# Nanobody mutations against a Clostridiales carrier domain

The target is a carrier domain-containing protein from Clostridiales bacterium.

Target sequence: MTRRELMERICEITREATGAALSETESLKESGLDSLALVTVIAGIEERFGFFFRDDDLDPERLTTLEALAEITEKYI

Starting nanobody, numbered sequentially along the chain: EVQLVESGGGLVQPGGSLRLSCAASGSISSDYIMAWYRQAPGKGRELVAGINSDGGISYADSVKGRFTISRDNAKNTLYLQMNSLRPEDTAVYYCAFHEIVDGWVPFRTYWGQGTLVTVSS

This is the structural model for those sequences.
């Protein structure tokens, strides 16, 4: 799975879970996602791909953009 | 550190109702999400419903209209009212506490031991 394909899958998960539309370069925070929406997206990724994020990967300095979330996700798939 | 204790699971017939409780204790931060997850045998863990410290609520599509999440702030207790139960709702239900940092990141998660819900005739 390419980086681009993974980002598209995460956008789909986000739209299904929250109704939000993400761009590839927009900050996740500025996309209108609050903490509850972010937890929902994270749980959706975990369920869809069959893994669990480690707490060390979930921090503000790393969870910045859609591409950053995809990069973290790639570590597990 | 947060400790979570679930209760209220049991055996119920299809169409029935159950109310789950999750008592939270310890160092309760002011910025958090409490949530219910469930895991059926042979399946992954699914987020069922969540509520943030501001009172915002989210539900999985599979339970919307049947389940209601709520929280008693004075008791630090999370509830899940489950109505119109179906056999596919059979799972171990887990309470989770997500510690939020920088106003939005779920940095650390604490889990209860789970309570079994069986929906069967």
């Amino acid at each position: 799975m390419t980086r681009r394909e993974l980002m598209e899958r995460i956008c789909e998960i986000t739209r299904e879970a929250t109704g939000a539309a993400l761009s590839e370069t927009e900050s996740l925070k500025e996309s209108g996602l609050d903490s509850l929406a972010l937890v929902t997206v994270i749980a959706g990724i975990e369920e869809r791909f069959g893994f669990f994020f480690r707490d060390d990967d979930l921090d503000p300095e790393r969870l910045t953009t859609l591409e950053a979330l995809a990069e973290i996700t790639e570590k597990y798939i | 550190e947060v400790q979570l204790v679930e209760s209220g699971g049991g055996l119920v017939q299809p169409g029935g109702s159950l109310r789950l409780s999750c008592a939270a204790s310890g160092s309760i931060s002011s910025d958090y999400i409490m949530a219910w997850y469930r895991q059926a045998p042979g399946k992954g863990r699914e987020l069922v419903a969540g509520i943030n410290s501001d009172g915002g609520i989210s539900y999985a599509d599979s339970v919307k209209g049947r389940f209601t999440i709520s929280r008693d702030n004075a008791k630090n207790t999370l509830y899940l009212q489950m109505n119109s139960l179906r056999p596919e709702d059979t799972a171990v239900y887990y309470c989770a506490f997500h510690e939020i940092v920088d106003g939005w990141v779920p940095f650390r998660t604490y889990w209860g031991q789970g309570t079994l819900v069986t929906v069967s005739s």

All structures and binding effects here are computed predictions that experiments would have to confirm.

## Variant 1: G56I/F107V

Problem: How does the starting nanobody respond to G56I in CDR2 together with F107V in CDR3?

Solution: The pair is expected to enhance affinity, and this variant becomes the parent sequence. Binder I56, like the glycine it replaces, only grazes target L36. V107 keeps the phenylalanine's marginal contacts with target D55, L58 and D59 and also brushes P60. A compact side chain may sit more easily against this largely loop surface, but neither mutation can be credited separately.

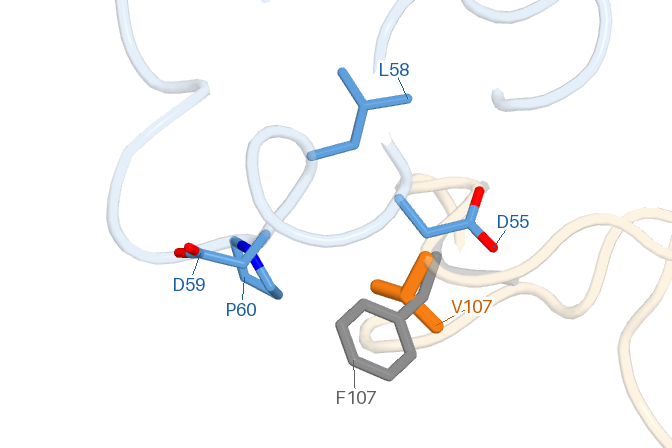
F107V near target D55, L58, D59 and P60, with the old side chain gray, the new one orange and target residues blue. Here and below, any dashes link polar atoms that lie close in one sampled model; some don't hold up in repeat predictions, and the text doesn't count them.

## Variant 2: I33V/V101A

Problem: What follows from shortening two hydrophobic side chains, with I33V in CDR1 and V101A in CDR3?

Solution: Predicted affinity rises, and both mutations join the parent sequence. Binder V33 still rests against the helical target residues S35, L36 and V39, and A101 still meets target P60. Smaller side chains evidently suffice for these contacts, although the unchanged partners do not explain the gain or reveal which mutation supplies it.

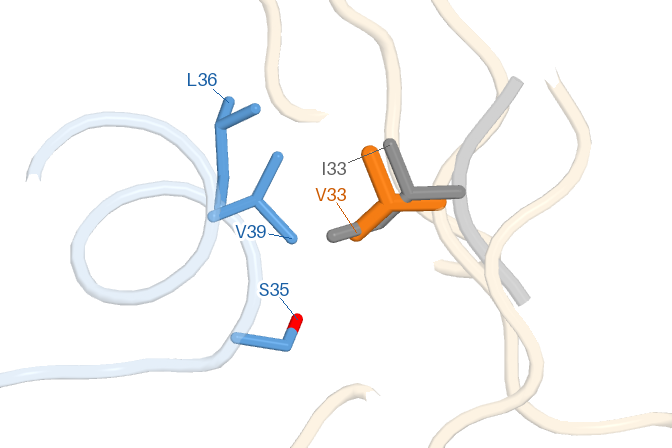
I33V beside target S35, L36 and V39.

## Variant 3: I57V/I100R

Problem: How does the parent fare with I57V in CDR2 and I100R in CDR3?

Solution: This variant is a far poorer predicted binder and is set aside. Binder position 57 stays at the fringe of target L36. R100 keeps the isoleucine's contact with target S35 and adds a hydrogen bond to it. However, binder A101 and D102 leave target P60, and binder V105 trades target D59 for L58. The long, charged arginine may displace CDR3 at a cost its hydrogen bond cannot repay, though I57V could contribute.

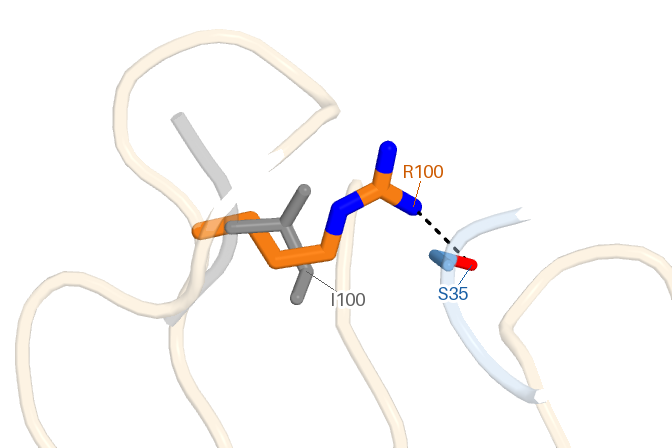
I100R beside target S35.

## Variant 4: V33L

Problem: What does leucine do in place of valine at CDR1 position 33?

Solution: V33L is expected to reduce affinity, so valine stays. The leucine retains target L36 and V39 but loses S35, and framework L47 of the binder separates from target A43. Valine and the original isoleucine both branch at the beta carbon and both reach S35. Leucine branches farther out, which suggests that shape matters against this helix.

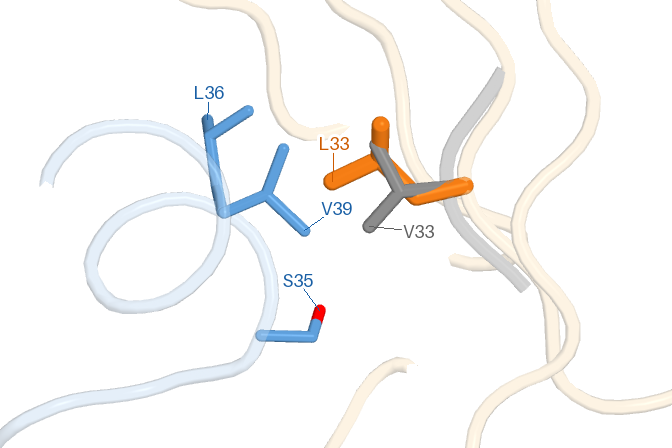
V33L with target S35, L36 and V39.

## Variant 5: A101I

Problem: How does the larger hydrophobic side chain of A101I affect CDR3?

Solution: Predicted affinity falls, and the parent keeps alanine. Either residue contacts target P60, so the extra bulk finds no new partner. Meanwhile, binder W104 loses target L33, and binder T109 loses a backbone hydrogen bond to target D55. Isoleucine may nudge the rest of the loop out of place, consistent with the earlier gain when valine gives way to alanine alongside I33V.

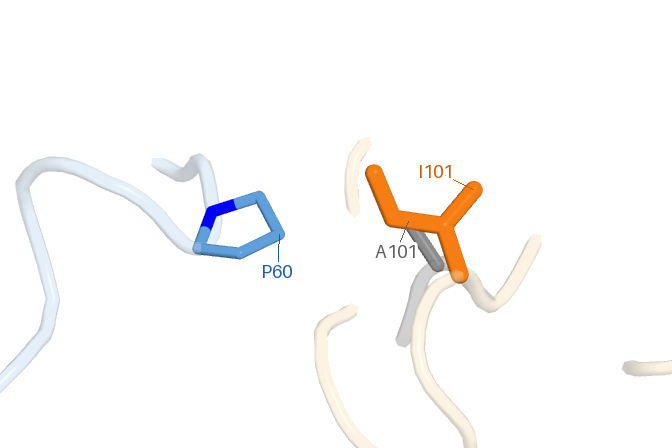
A101I beside target P60.

## Variant 6: G50W/V105L

Problem: What is the effect of combining G50W in CDR2 with V105L in CDR3?

Solution: By the model, this variant is much less likely to bind, and it is dropped. Binder G50 hardly reaches target L36, whereas W50 lies against L36 and T40, hydrogen bonding to T40 and to the L36 backbone. L105 adds target L63 to the valine's partners, D59 and P60.

Elsewhere, binder I56 closes on target L36, but binder S58, A101 and W104 lose target L36, P60 and L33, respectively. The added bulk, from either mutation or both, may gain local contacts by upsetting the wider fit.

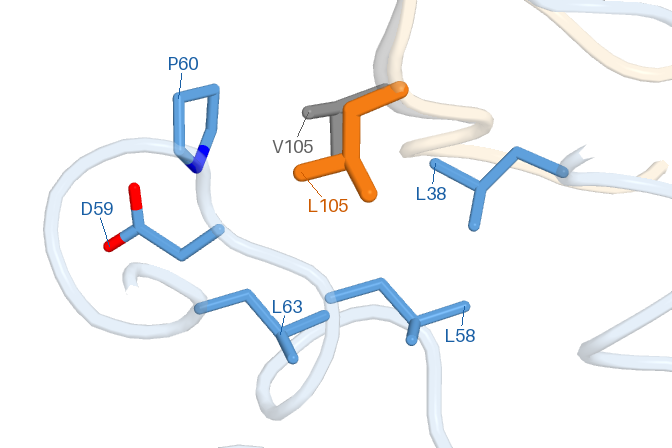
V105L among target L38, L58, D59, P60 and L63.

## Variant 7: H98E/V107W

Problem: How do the CDR3 mutations H98E and V107W compare with the parent?

Solution: Predicted affinity falls sharply, so neither is kept. Binder E98 contacts target V39 as histidine does, but places a negative charge beside a hydrophobic side chain. W107 gives up the valine's contact with target P60 and only skims D55 and L58, while binder V105 loses target D59. An unpaired charge and an oversized ring are both plausible causes.

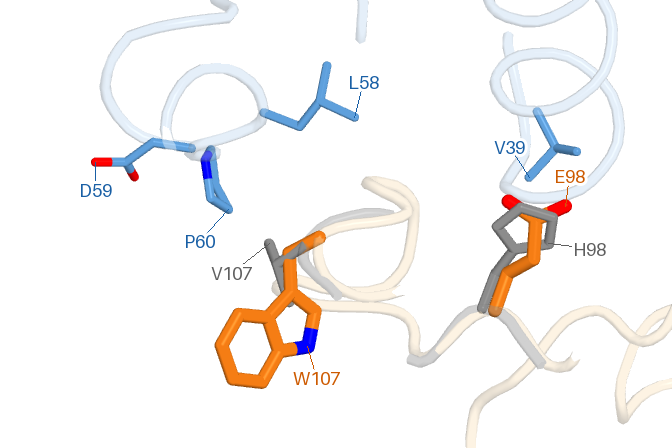
V107W and H98E with target V39, L58, D59 and P60.

## Variant 8: R108K

Problem: What happens when R108K exchanges one positive side chain for another in CDR3?

Solution: Predicted affinity is essentially unchanged, and arginine remains. In this parent, binder R108 makes only slight contact with target D55, while lysine lies against it and forms a salt bridge. The charges are complementary, but pairing them may yield little because both must give up interactions with water.

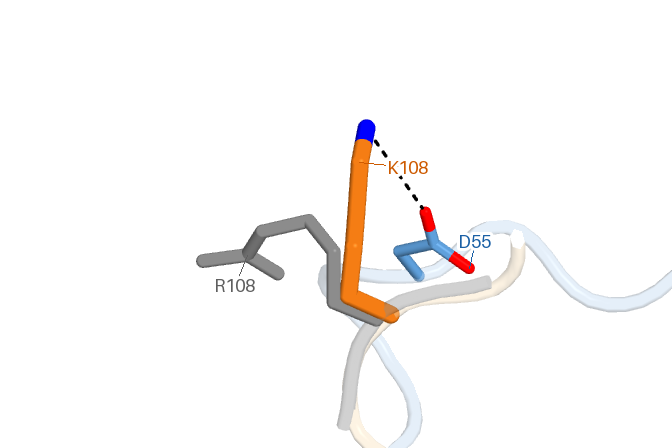
R108K beside target D55.

## Variant 9: I51L/P106K

Problem: What results from I51L in CDR2 combined with P106K in CDR3?

Solution: The variant is a much poorer predicted binder and is discarded. Binder position 51 remains peripheral to target L36. P106 nestles against a hydrophobic helical patch formed by target L38, V39 and I42, which lysine abandons for target L58. Binder A101 and D102 also lose target P60, and binder W104 loses target L33. Replacing a rigid, nonpolar ring with a flexible, charged chain probably unsettles CDR3, though I51L is not tested alone.

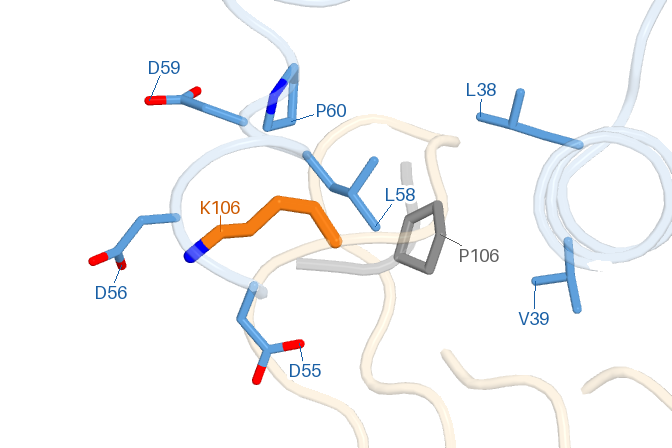
P106K with target L38, V39, D55, D56, L58, D59 and P60.

## Variant 10: N52T/A101G

Problem: How does the nanobody respond to N52T in CDR2 plus A101G in CDR3?

Solution: It is about as likely to bind as the parent, by the model, and the parent stands. Binder N52 only brushes target S35 and L36, whereas threonine, with its methyl group, settles against L36. Glycine at 101 weakens the contact with target P60, and binder V105 loses target D59. A gain and a loss may cancel, or both mutations may matter little.

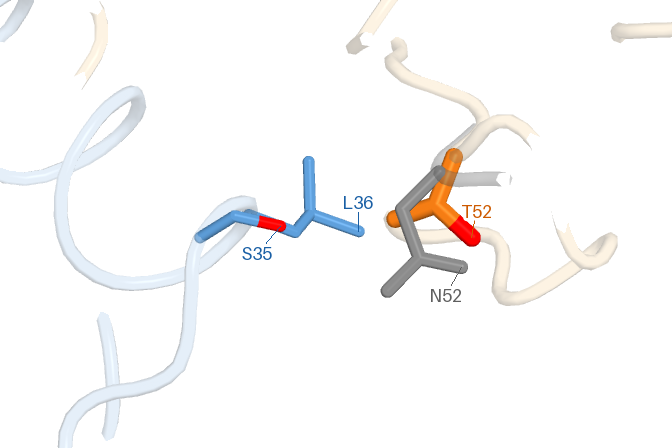
N52T near target S35 and L36.

## Variant 11: I56L

Problem: Does the different branching introduced by I56L matter in CDR2?

Solution: Predicted affinity holds about steady, so isoleucine is retained. Binder I56 grazes target L36, and leucine grazes both L36 and D34. This position seems too peripheral to distinguish the two isomers, unlike binder position 33, which lies directly against the target helix.

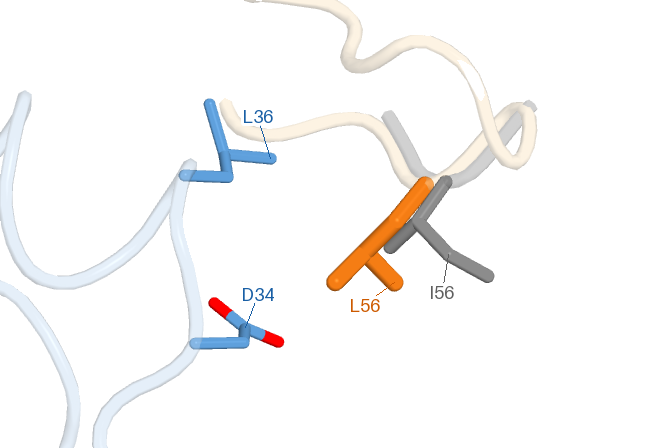
I56L near target D34 and L36.

## Variant 12: V105D/V107L

Problem: What comes of replacing two CDR3 valines through V105D/V107L?

Solution: The pair is expected to reduce affinity greatly and is not carried forward. Binder D105 forms a salt bridge with target K29 and keeps P60, but loses D59. L107 leaves target P60 and retains only a glancing contact with D55. Binder A101 and D102 also lose target P60, and binder P106 loses target V39. The new charge pair apparently cannot make up for this loosened packing, whichever mutation causes it.

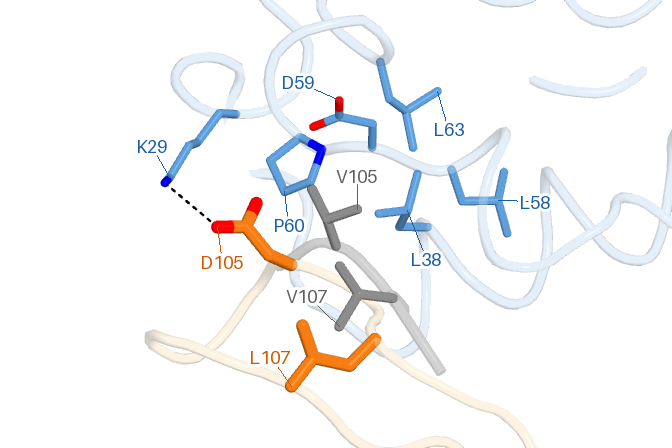
V105D and V107L with target K29, L38, L58, D59, P60 and L63.

## Variant 13: I57P/P106F

Problem: What happens when CDR2 gains a proline through I57P and CDR3 loses one through P106F?

Solution: Predicted affinity falls steeply, and the parent is kept. Binder position 57 still has only marginal contact with target L36. F106 preserves the contacts with target L38, V39 and I42 and adds L58, yet binder A101 and D102 lose target P60, and binder V105 loses target D59.

P60 also slips away in the variant carrying P106K, suggesting that P106 shapes the loop as well as covering a hydrophobic patch. The new proline could separately strain the CDR2 backbone.

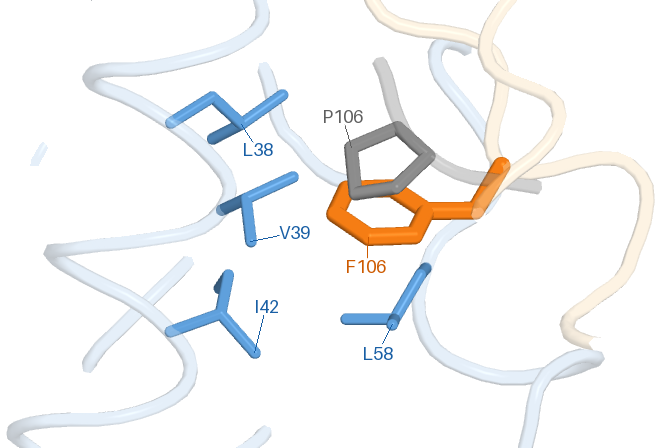
P106F with target L38, V39, I42 and L58.

## Variant 14: H98I

Problem: How does a nonpolar side chain, introduced by H98I, fare in CDR3?

Solution: This variant is a poorer predicted binder, so histidine stays. Both side chains meet target V39, and the contacts do not explain the decline. Although isoleucine seems a natural partner for valine, histidine's flat, polar ring may suit the site better than either isoleucine or the earlier glutamate.

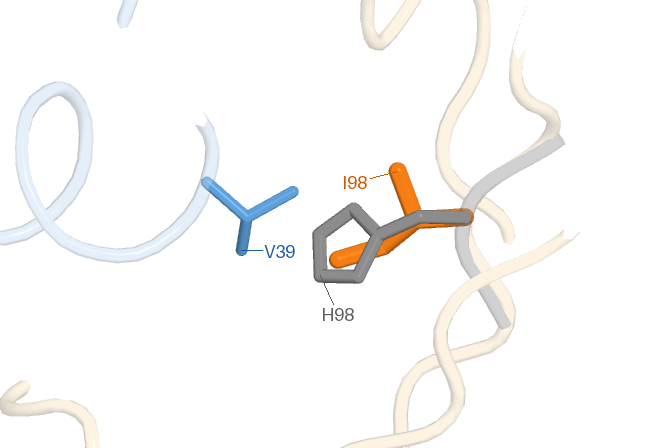
H98I beside target V39.

## Variant 15: W104L

Problem: What does W104L, exchanging a large aromatic residue for an aliphatic one, do in CDR3?

Solution: Predicted affinity rises, making this variant the parent sequence. Binder L104 keeps the tryptophan's contacts with target L28, K29, L33 and L38 and adds D34. Leucine is a good chemical match for this leucine-rich site, and a side chain smaller than tryptophan may settle into it more easily.

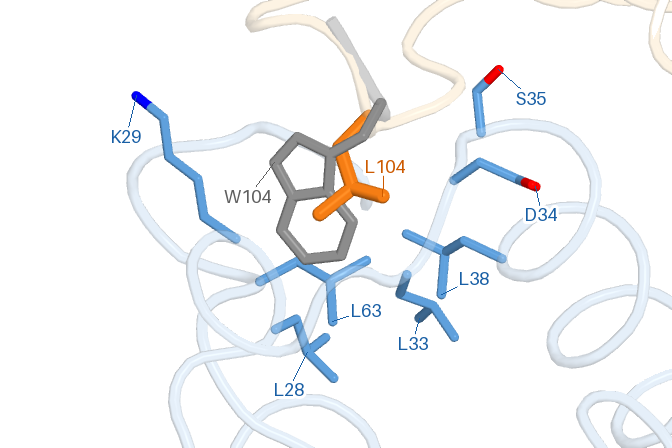
W104L among target L28, K29, L33, D34, S35, L38 and L63.

## Variant 16: D102N

Problem: What is the effect of removing a negative charge from CDR3 with D102N?

Solution: The variant is a comparable predicted binder, and aspartate is retained. In the current parent, binder D102 forms a salt bridge with target K29 and contacts P60. Asparagine keeps P60 and replaces the bridge with a backbone hydrogen bond to K29. Binder V105 gains target L63, while binder L104 loses target L28. The charge appears dispensable, at least when another polar contact takes its place.

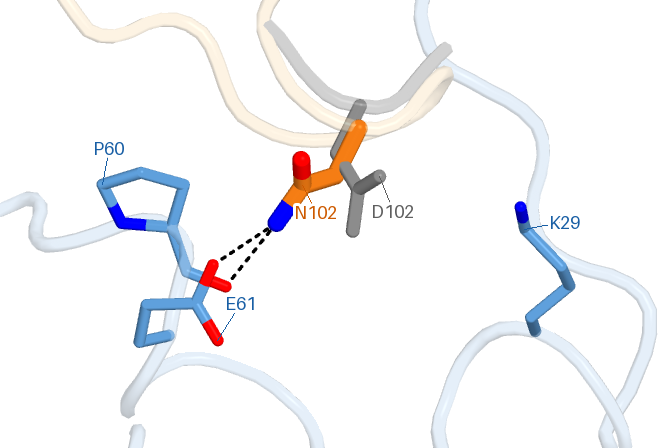
D102N with target K29, P60 and E61.

## Variant 17: L104F/R108Q

Problem: How does the parent respond to L104F and R108Q together in CDR3?

Solution: Predicted affinity stays about level, and neither mutation is adopted. Binder F104 meets the same target residues as leucine: L28, K29, L33, D34 and L38. The salt bridge that binder R108 makes with target D55 in this parent becomes a hydrogen bond from glutamine, and binder D102 gains a backbone hydrogen bond to target K29. Both substitutions seem tolerated, though opposing effects could cancel.

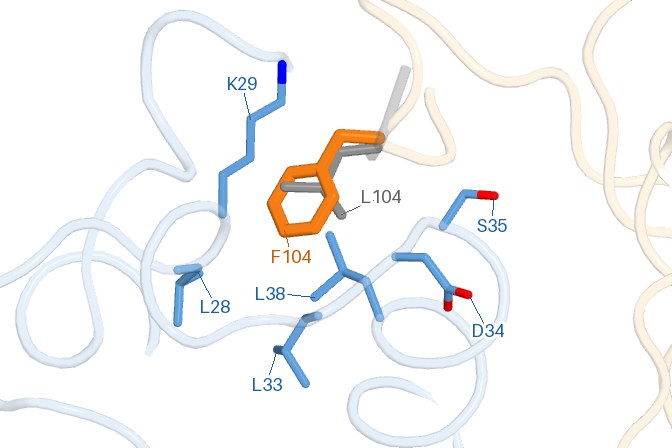
L104F among target L28, K29, L33, D34, S35 and L38.

## What the predictions favor

Variant 15 is the best overall. It carries I33V/G56I/V101A/W104L/F107V and is a far better predicted binder than the starting nanobody, with a confidently modelled interface.

Final sequence: EVQLVESGGGLVQPGGSLRLSCAASGSISSDYVMAWYRQAPGKGRELVAGINSDGIISYADSVKGRFTISRDNAKNTLYLQMNSLRPEDTAVYYCAFHEIADGLVPVRTYWGQGTLVTVSS

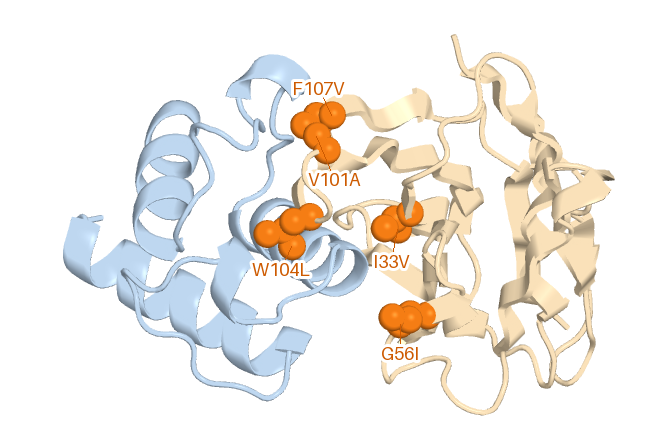
The final complex, with the target pale blue, the binder pale orange and side chains that differ from the start as orange spheres.

CDR3 carries most of the interface, and the predictions favor compact, nonpolar side chains along much of it. Binder position 104 suits leucine, or possibly phenylalanine, against target L28, K29, L33, D34 and L38. Binder P106 covers target L38, V39 and I42, while a small residue at binder position 101 and valines at 105 and 107 gather around target P60.

Along the target helix spanning S35 to A43, the predictions favor beta-branched valine at binder position 33 and retaining binder H98 and I100. Binder S58 meets target L36, and framework L47 meets target T40 and A43. Binder R45 and E46 also contact target F52 and E47, respectively, but these supporting positions are untested.

Binder positions 102 and 108 appear to accept charged or neutral polar partners for target K29 and D55, and binder position 56 takes isoleucine or leucine. The predictions argue against leucine at binder position 33 and isoleucine at 98 or 101. On the less direct evidence of paired mutations, they also discourage replacing P106, adding bulk at 50, 105 or 107, and placing charge at 98, 100 or 105. Above all, they favor keeping CDR3 seated against target P60 and the neighboring hydrophobic surface over gaining an isolated hydrogen bond or salt bridge.